Designing a nanobody against a Mukerjeevirus coil containing protein

A glutamate projected from a helix of the target, a coil containing protein from Mukerjeevirus, and the starting nanobody gathered its CDR2 loop around it. Both the structures and the binding outcomes described here came from computation, and none was measured in an experiment.

Target sequence: MTKKTAVATAINPKQDEQPKDVYAAYTPAQLKAQLRKAERVIARQEHMSKAGKAVERLLENADFKVLMTHFESTVTRMTLDAPQRQNPESRAQDALITQSIAVVLDMIETLPEVGETMAKNVVDTRTAAINLKAKL

Starting nanobody: EVQVVESGGGLVQPGGSLRLSCAASGFTGSSNKIAFGWYRQAPGNQHERVAIISKLGTTDYPDSVKGRFTISRDNAKNTGYLQMNSLKSEDTAVYYCAALNIYSNLKLYWGQGTQVTVSS

Folding the sequences together gives this model.
Amino acid sequence: MTKKTAVATAINPKQDEQPKDVYAAYTPAQLKAQLRKAERVIARQEHMSKAGKAVERLLENADFKVLMTHFESTVTRMTLDAPQRQNPESRAQDALITQSIAVVLDMIETLPEVGETMAKNVVDTRTAAINLKAKL
Amino acid sequence: EVQVVESGGGLVQPGGSLRLSCAASGFTGSSNKIAFGWYRQAPGNQHERVAIISKLGTTDYPDSVKGRFTISRDNAKNTGYLQMNSLKSEDTAVYYCAALNIYSNLKLYWGQGTQVTVSS
Repeated sequence: MTKKTAVATAINPKQDEQPKDVYAAYTPAQLKAQLRKAERVIARQEHMSKAGKAVERLLENADFKVLMTHFESTVTRMTLDAPQRQNPESRAQDALITQSIAVVLDMIETLPEVGETMAKNVVDTRTAAINLKAKL
Repeated sequence: EVQVVESGGGLVQPGGSLRLSCAASGFTGSSNKIAFGWYRQAPGNQHERVAIISKLGTTDYPDSVKGRFTISRDNAKNTGYLQMNSLKSEDTAVYYCAALNIYSNLKLYWGQGTQVTVSS
């Protein structure tokens, strides 16, 4: 969370550009709540990092590549053949199915990059948690 | 905005060849691979899908054109191609291209069509 250096016009517009302590006005109870929140974020970041590495290994596996190609081509065919379907209820059901599969495929293909980002972000979150502990 | 433009149609004799192009522009996001479909419609007939190429390169053709038509794409140009060989009079139609990024919204983006006429 970023604080702005702006203050009310009636006080003093000449602000230094010094970083502000985001938690300077927090009570001990508020600091403990922020620490618990940081710990939950760390757990999610670590989970996503591990999941990303696991999926990265799966995407290199030849059998998994065959499976991914099958689902990708199926979604593509169902989507590109949809204009020839005349039953609106069948079209709506097929669209829901293809959209659901496409979301899952996108998640699988992007999870390594997301996991790498989470592995980097968790360093900052751990630092924030250490600083919160130090203020308690 | 997404735009799709077909080109390469024309008049050709039976047994001849044509190459259609489908230039797609305006797709956003990180995907560099677009799926393409080619369709045709002759007067009085329903639309027929004649070729599909998926994001990963998998192709599909109906029996009516299998072995004669080949779909391909150039990912750097976001352009799909349809090579039509051994053309027959029954291949005479307006040919339409649809483009798709399956990881965006599954919406099909259509061109305006290009006429192919096979006649002696």

That glutamate, target E72, formed hydrogen bonds with binder S54 and the backbone of K55 and L56. The binder's CDR3 loop lay across target V75 and T79 and a helical stretch from T98 to E109, while its framework met target L80, D81 and P83. Each trial mutated the baseline, meaning the best design up to that point. All mutations were in the binder, and they were carried forward only when the prediction improved.

Trial 1. L56→R + L106→Y sharply reduced predicted binding. L56 had rested against target T69 and E72, and L106 against target T98, Q99 and A102. The variant could not be placed reliably, so it was unclear which of the larger, more polar replacements was responsible.

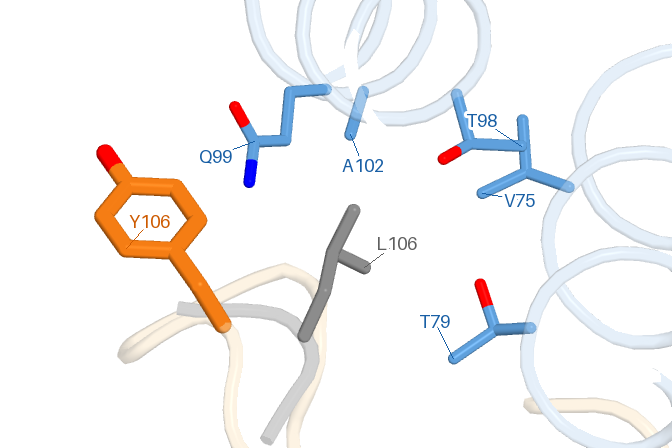
L106→Y overlaid on the baseline pose near target T98, Q99 and A102, with the old side chain gray, the new one orange and target residues blue. Here and below, any dashes link polar atoms that lie close in one sampled model; the text follows the consensus of the predictions, so the two can differ.

Trial 2. K55→Y + L56→Y improved predicted binding and became the baseline. In CDR2, position 55 gave up its salt bridge to target E109 but kept its backbone hydrogen bond to E72. Y56 formed a hydrogen bond with E109, which a leucine side chain cannot do, and binder K33 took over the salt bridge. This fuller engagement of E109 may explain the gain.

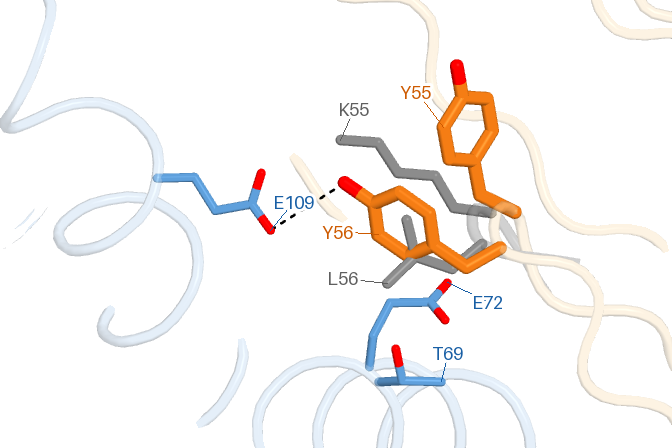
K55→Y + L56→Y beside target T69, E72 and E109.

Trial 3. A98→L + L108→M left predicted binding essentially unchanged. Both new CDR3 side chains settled against target L80, and binder Y39 gained contact with target P83 and Q84. The extra packing brought no clear benefit, and the mutations were dropped.

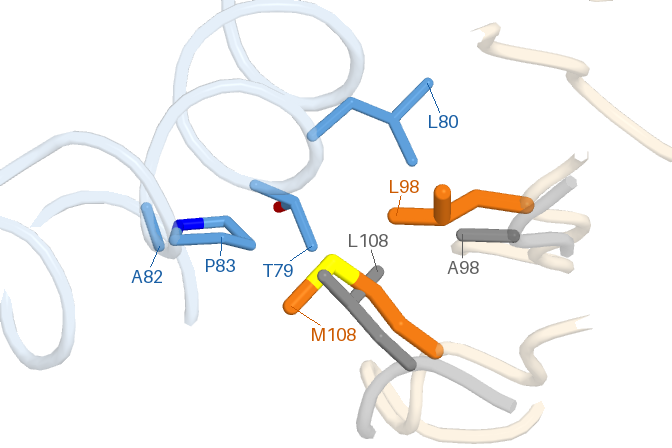
A98→L + L108→M near target T79, L80 and P83.

Trial 4. Y55→V + L100→Y came out behind in the prediction. V55 preserved the backbone bond to target E72, while Y100 kept the leucine's contacts with target T79 and L80 and added a hydrogen bond to T76. Binder S54 slipped off target S73, but the contacts offered little else to explain the decline.

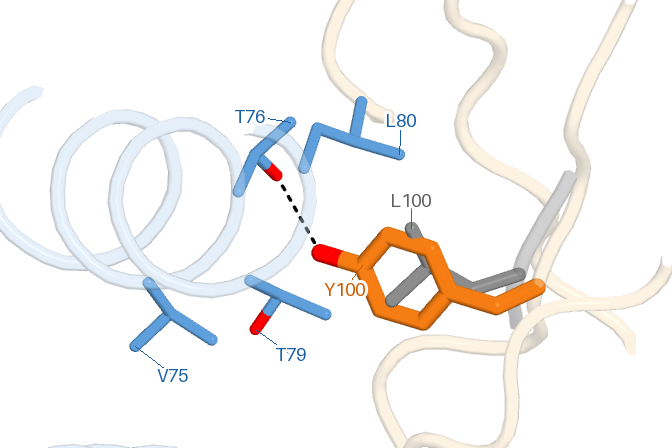
L100→Y among target V75, T76, T79 and L80.

Trial 5. With S54→K + L100→Y, predicted binding fell steeply, and no dependable complex emerged. The small S54 had bonded to target E72 while sitting against S73 and T76. Because Y100 had been accommodated in trial 4, suspicion fell on the lysine, perhaps too long for this spot despite its complementary charge.

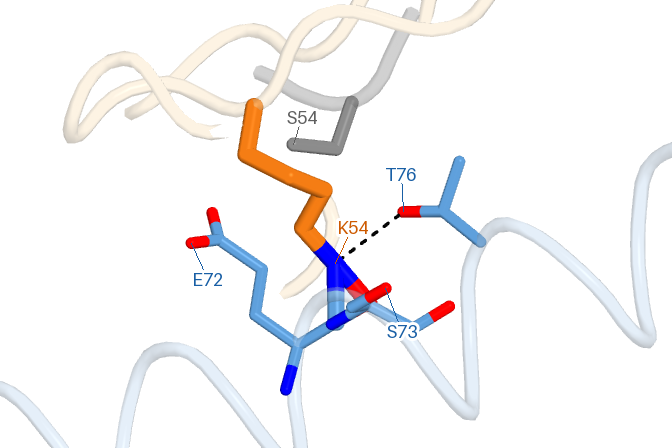
S54→K beside target E72, S73 and T76.

Trial 6. Y103→N + L106→H reduced predicted binding. Y103 had covered target L105, D106 and E109, whereas the shorter asparagine only grazed D106. H106 retained target A102 but lost T98 and Q99. Binder S54 and Y55 also lost their hydrogen bonds to target E72, suggesting that the disturbance spread beyond CDR3.

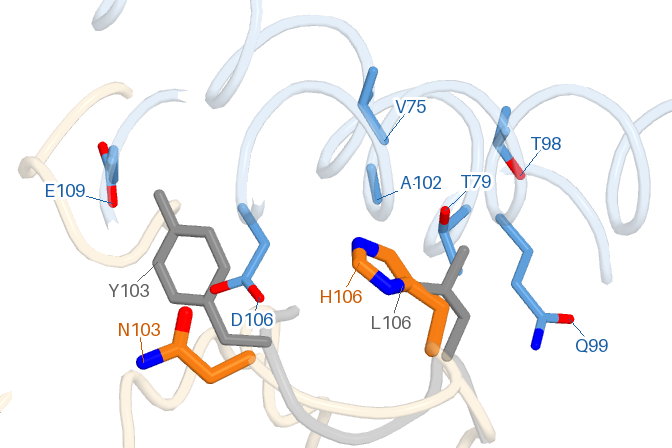
Y103→N + L106→H near target T98, Q99, A102, D106 and E109.

Trial 7. Y55→M + L100→F trailed the baseline in the prediction. M55 held the backbone bond to target E72, and F100 lay against target T76, T79 and L80, so the contacts showed no obvious defect. As in trial 4, a ring at position 100 arrived together with the removal of Y55, and either could have been costly.

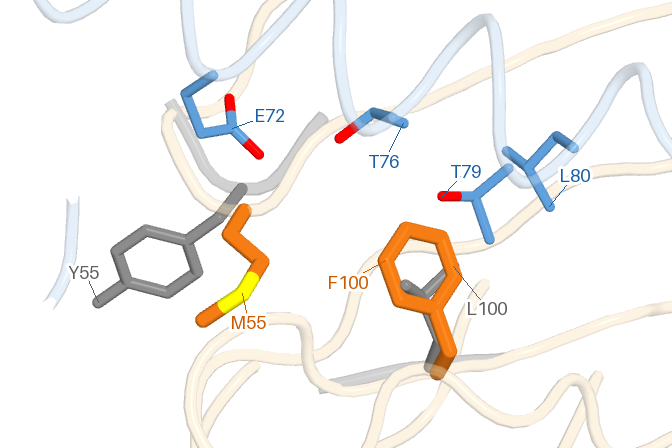
Y55→M + L100→F with target E72, T76, T79 and L80.

Trial 8. I102→T + Y103→L made little difference to predicted binding and was not kept. T102 traded contact with target V75 for a hydrogen bond to E72. L103 covered the same target residues as the tyrosine but could not bond to E109, which also lost its salt bridge with binder K33. Gains and losses may have cancelled.

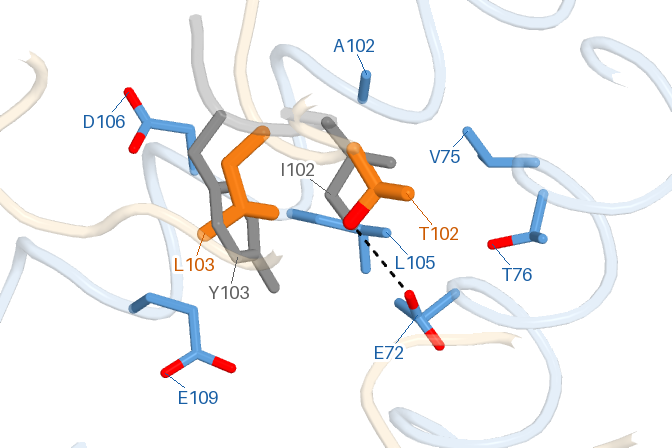
I102→T + Y103→L near target E72, V75, L105 and E109.

Trial 9. G37→N + Y56→W came out far behind, with no trustworthy predicted arrangement. G37 in CDR1 had only brushed target L80, and there may have been little room for a side chain. Tryptophan was bulkier than Y56 and lacked the hydroxyl suited to bonding with target E109. The effects could not be separated.

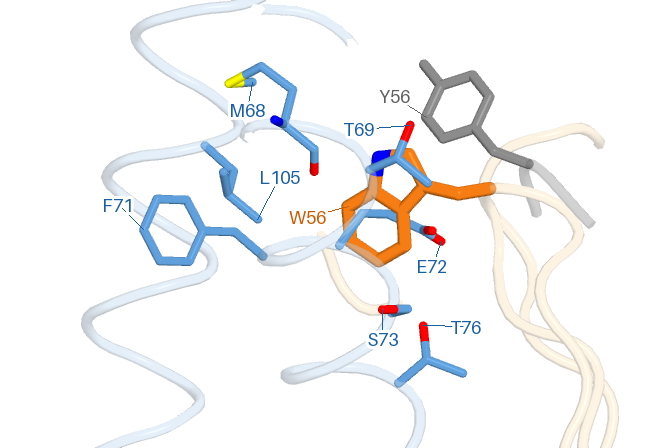
Y56→W overlaid on the baseline pose near target M68, T69 and E72.

Trial 10. After S54→T + Y103→H, predicted binding was about the same, and the baseline stood. T54 lost the serine's hydrogen bond to target E72, but binder K33 and Y56 made new polar contacts with that glutamate, possibly compensating. H103 still bonded to target E109, though without the tyrosine's packing.

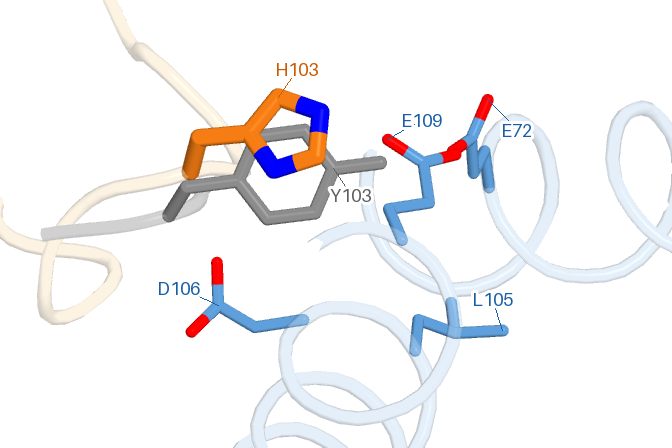
Y103→H with target E72, L105, D106 and E109.

Trial 11. G37→M + Y55→T greatly reduced predicted binding and left the binder's placement uncertain. Y55 had bonded to target E72 through its backbone, as threonine could in principle. Together with trial 9, this hinted that position 37, near target L80, needed to stay small, although neither trial isolated it.

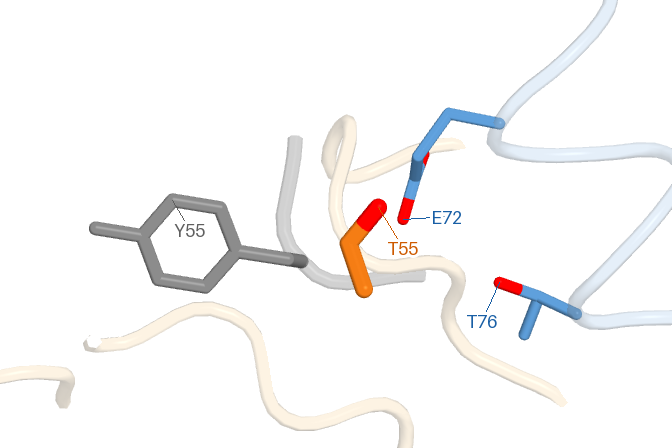
Y55→T overlaid on the baseline pose beside target E72 and T76.

Trial 12. Y55→N + A98→K also fell far behind in the prediction, yielding no credible complex. Position 98 had accepted leucine in trial 3, so a charge beside the hydrophobic target L80 was a plausible problem. Replacing Y55 next to target E72 may have contributed as well.

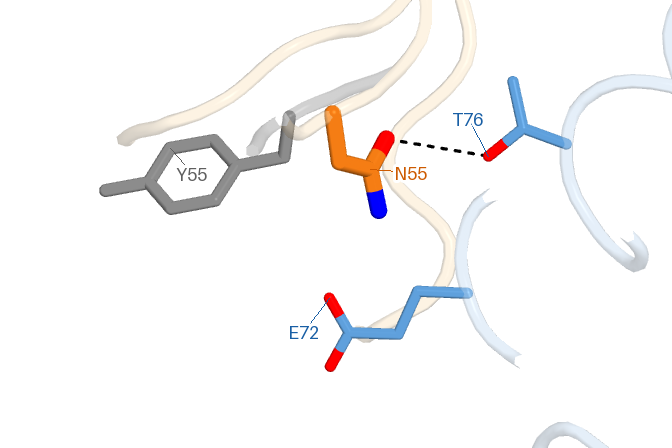
Y55→N near target E72 and T76.

Trial 13. A35→S + I102→R came out ahead in the prediction and was carried forward. I102 had touched target E72 and V75, but the arginine stretched along target A102 and L105 to form salt bridges with D106 and E109. A long, positive side chain seemed well matched to that acidic patch. S35 in CDR1 made only glancing contacts where alanine had rested on target T76, though its share of the gain was unknown.

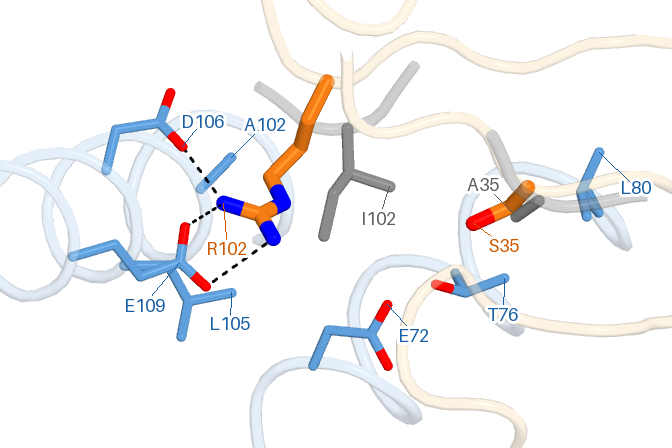
A35→S + I102→R with target T76, A102, L105, D106 and E109.

Trial 14. Y103→R + L106→Y lowered predicted binding against the new baseline. Y103 had leaned on target D106, but R103 found no stable partner, so positive charge near the acidic patch was apparently not enough. Y106 gained a hydrogen bond to target D106 while giving up the leucine's contacts with V75 and T98.

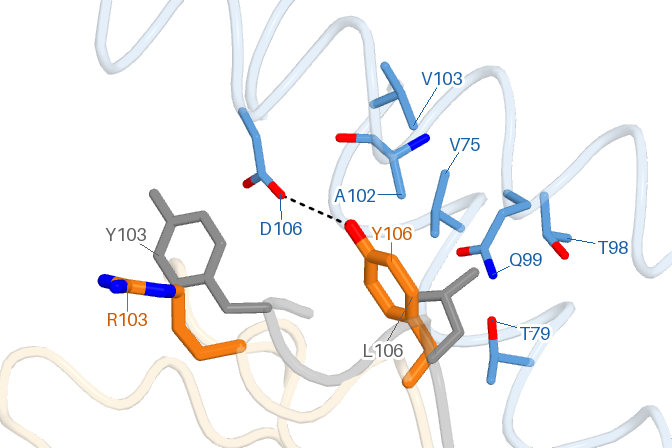
Y103→R + L106→Y near target V75, T98, Q99, A102 and D106.

Trial 15. Predicted binding declined with F36→I + D60→T. Position 36 remained marginal to target L80, and position 60 lost a faint contact with target R77. Elsewhere, binder I52 let go of R77, and binder L108 and W110 left target P83. The mutations may have acted indirectly, by shifting how the nanobody sat.

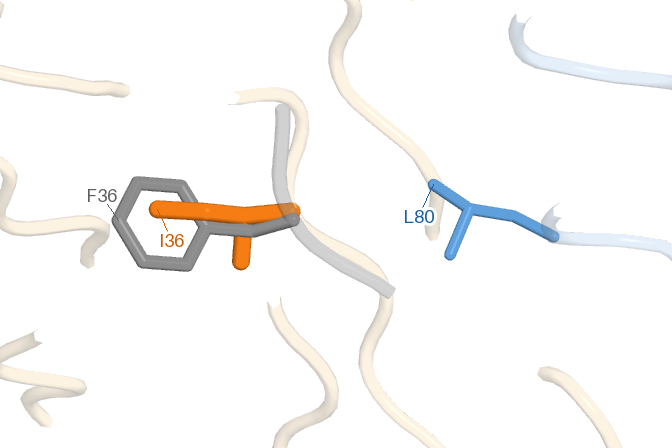
F36→I beside target L80.

Trial 16. I52→K + N105→S caused a large drop in predicted binding, and the complex could not be modelled with confidence. I52 had nestled against target R77 and L80, where lysine would probably face both a like charge and a nonpolar surface. Binder N105 had scarcely reached target Q99, but its replacement could not be ruled out as a cause.

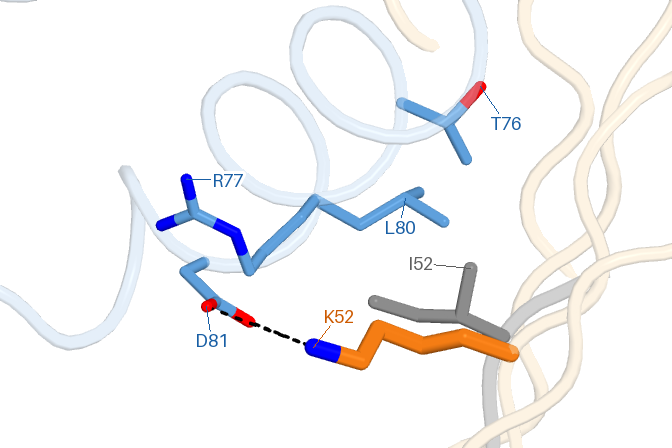
I52→K among target T76, R77, L80 and D81.

Trial 17. R102→H + Y103→N landed far behind the baseline in the prediction. The shorter, mostly neutral histidine bonded to target E72 and T76 but lost the arginine's salt bridges to D106 and E109. N103 hardly reached target D106. Losing the charge pairing was a likely cause, although Y103→N had also featured in the decline of trial 6.

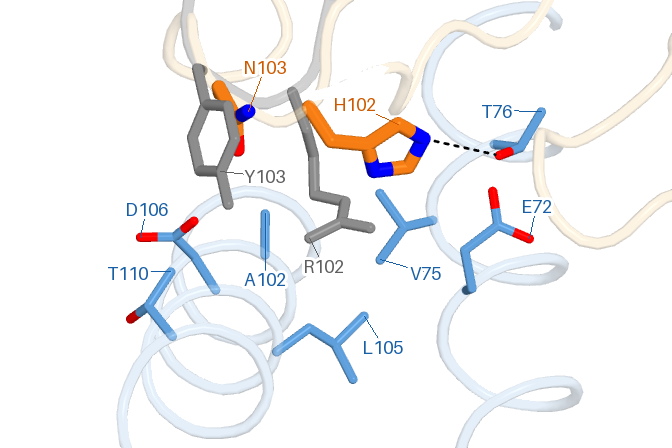
R102→H + Y103→N with target E72, T76, L105 and D106.

Trial 18. L100→N + L106→P improved predicted binding and was kept. Both positions made less contact than before: N100 held target T79 but released L80, and P106 touched target A95 in place of V75, T98, Q99 and A102. However, binder N105 gained a hydrogen bond to target T79, binder K33 a salt bridge to target D106, and binder Y56 contact with target E109. Proline restricts the backbone, so a reshaped CDR3 may have let other residues fit better.

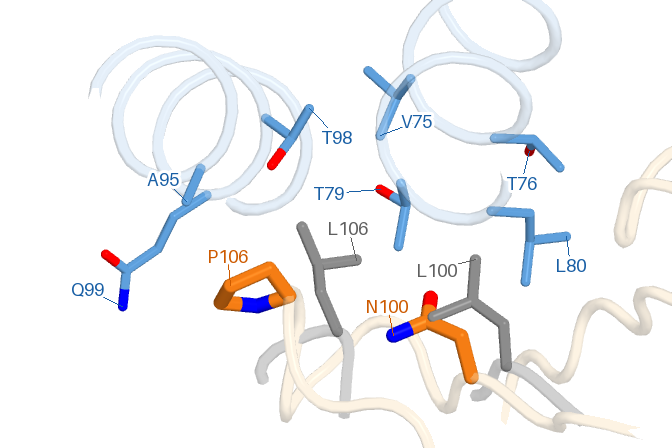
L100→N + L106→P near target T79, L80, A95, T98 and Q99.

The best design overall came from trial 18 and carried A35→S + K55→Y + L56→Y + L100→N + I102→R + L106→P. Its predicted binding was far better than that of the start, with moderate confidence in the modelled interface.

Final nanobody: EVQVVESGGGLVQPGGSLRLSCAASGFTGSSNKISFGWYRQAPGNQHERVAIISYYGTTDYPDSVKGRFTISRDNAKNTGYLQMNSLKSEDTAVYYCAANNRYSNPKLYWGQGTQVTVSS

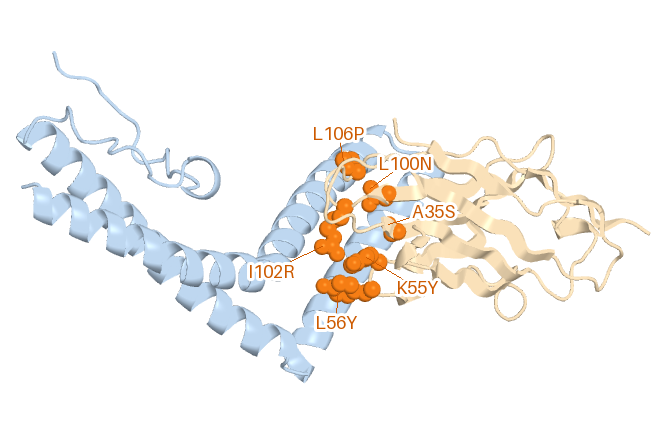
The whole final complex, with the target pale blue, the binder pale orange and side chains that differ from the start as orange spheres.

Against this target, the predictions favor a binder that satisfies the acidic E72, D106 and E109. In CDR2, that means a small hydroxyl side chain at 54, backbone hydrogen bonds from 55 and 56 to target E72, and a tyrosine at 56 that reaches E109. The long, positive K33 and R102 supply the salt bridges. Further along CDR3, they favor N100 and P106 as a pair, with the polar N105 bonding to target T79, T98 and the backbone of Q99.

The rest of the interface relies on retained residues: the hydrophobic I52 against target R77 and L80, binder L108 and W110 against target P83, binder Y39 bonding to the backbone of L80, and binder R49 paired with target D81. The predictions argue against lysine at binder positions 52, 54 or 98, a larger residue at 37, aromatic rings at 100 or 106, and giving up R102, although each warning rests on paired mutations. Above all, they favor well-placed polar and charged partners, since extra packing alone did not reliably help.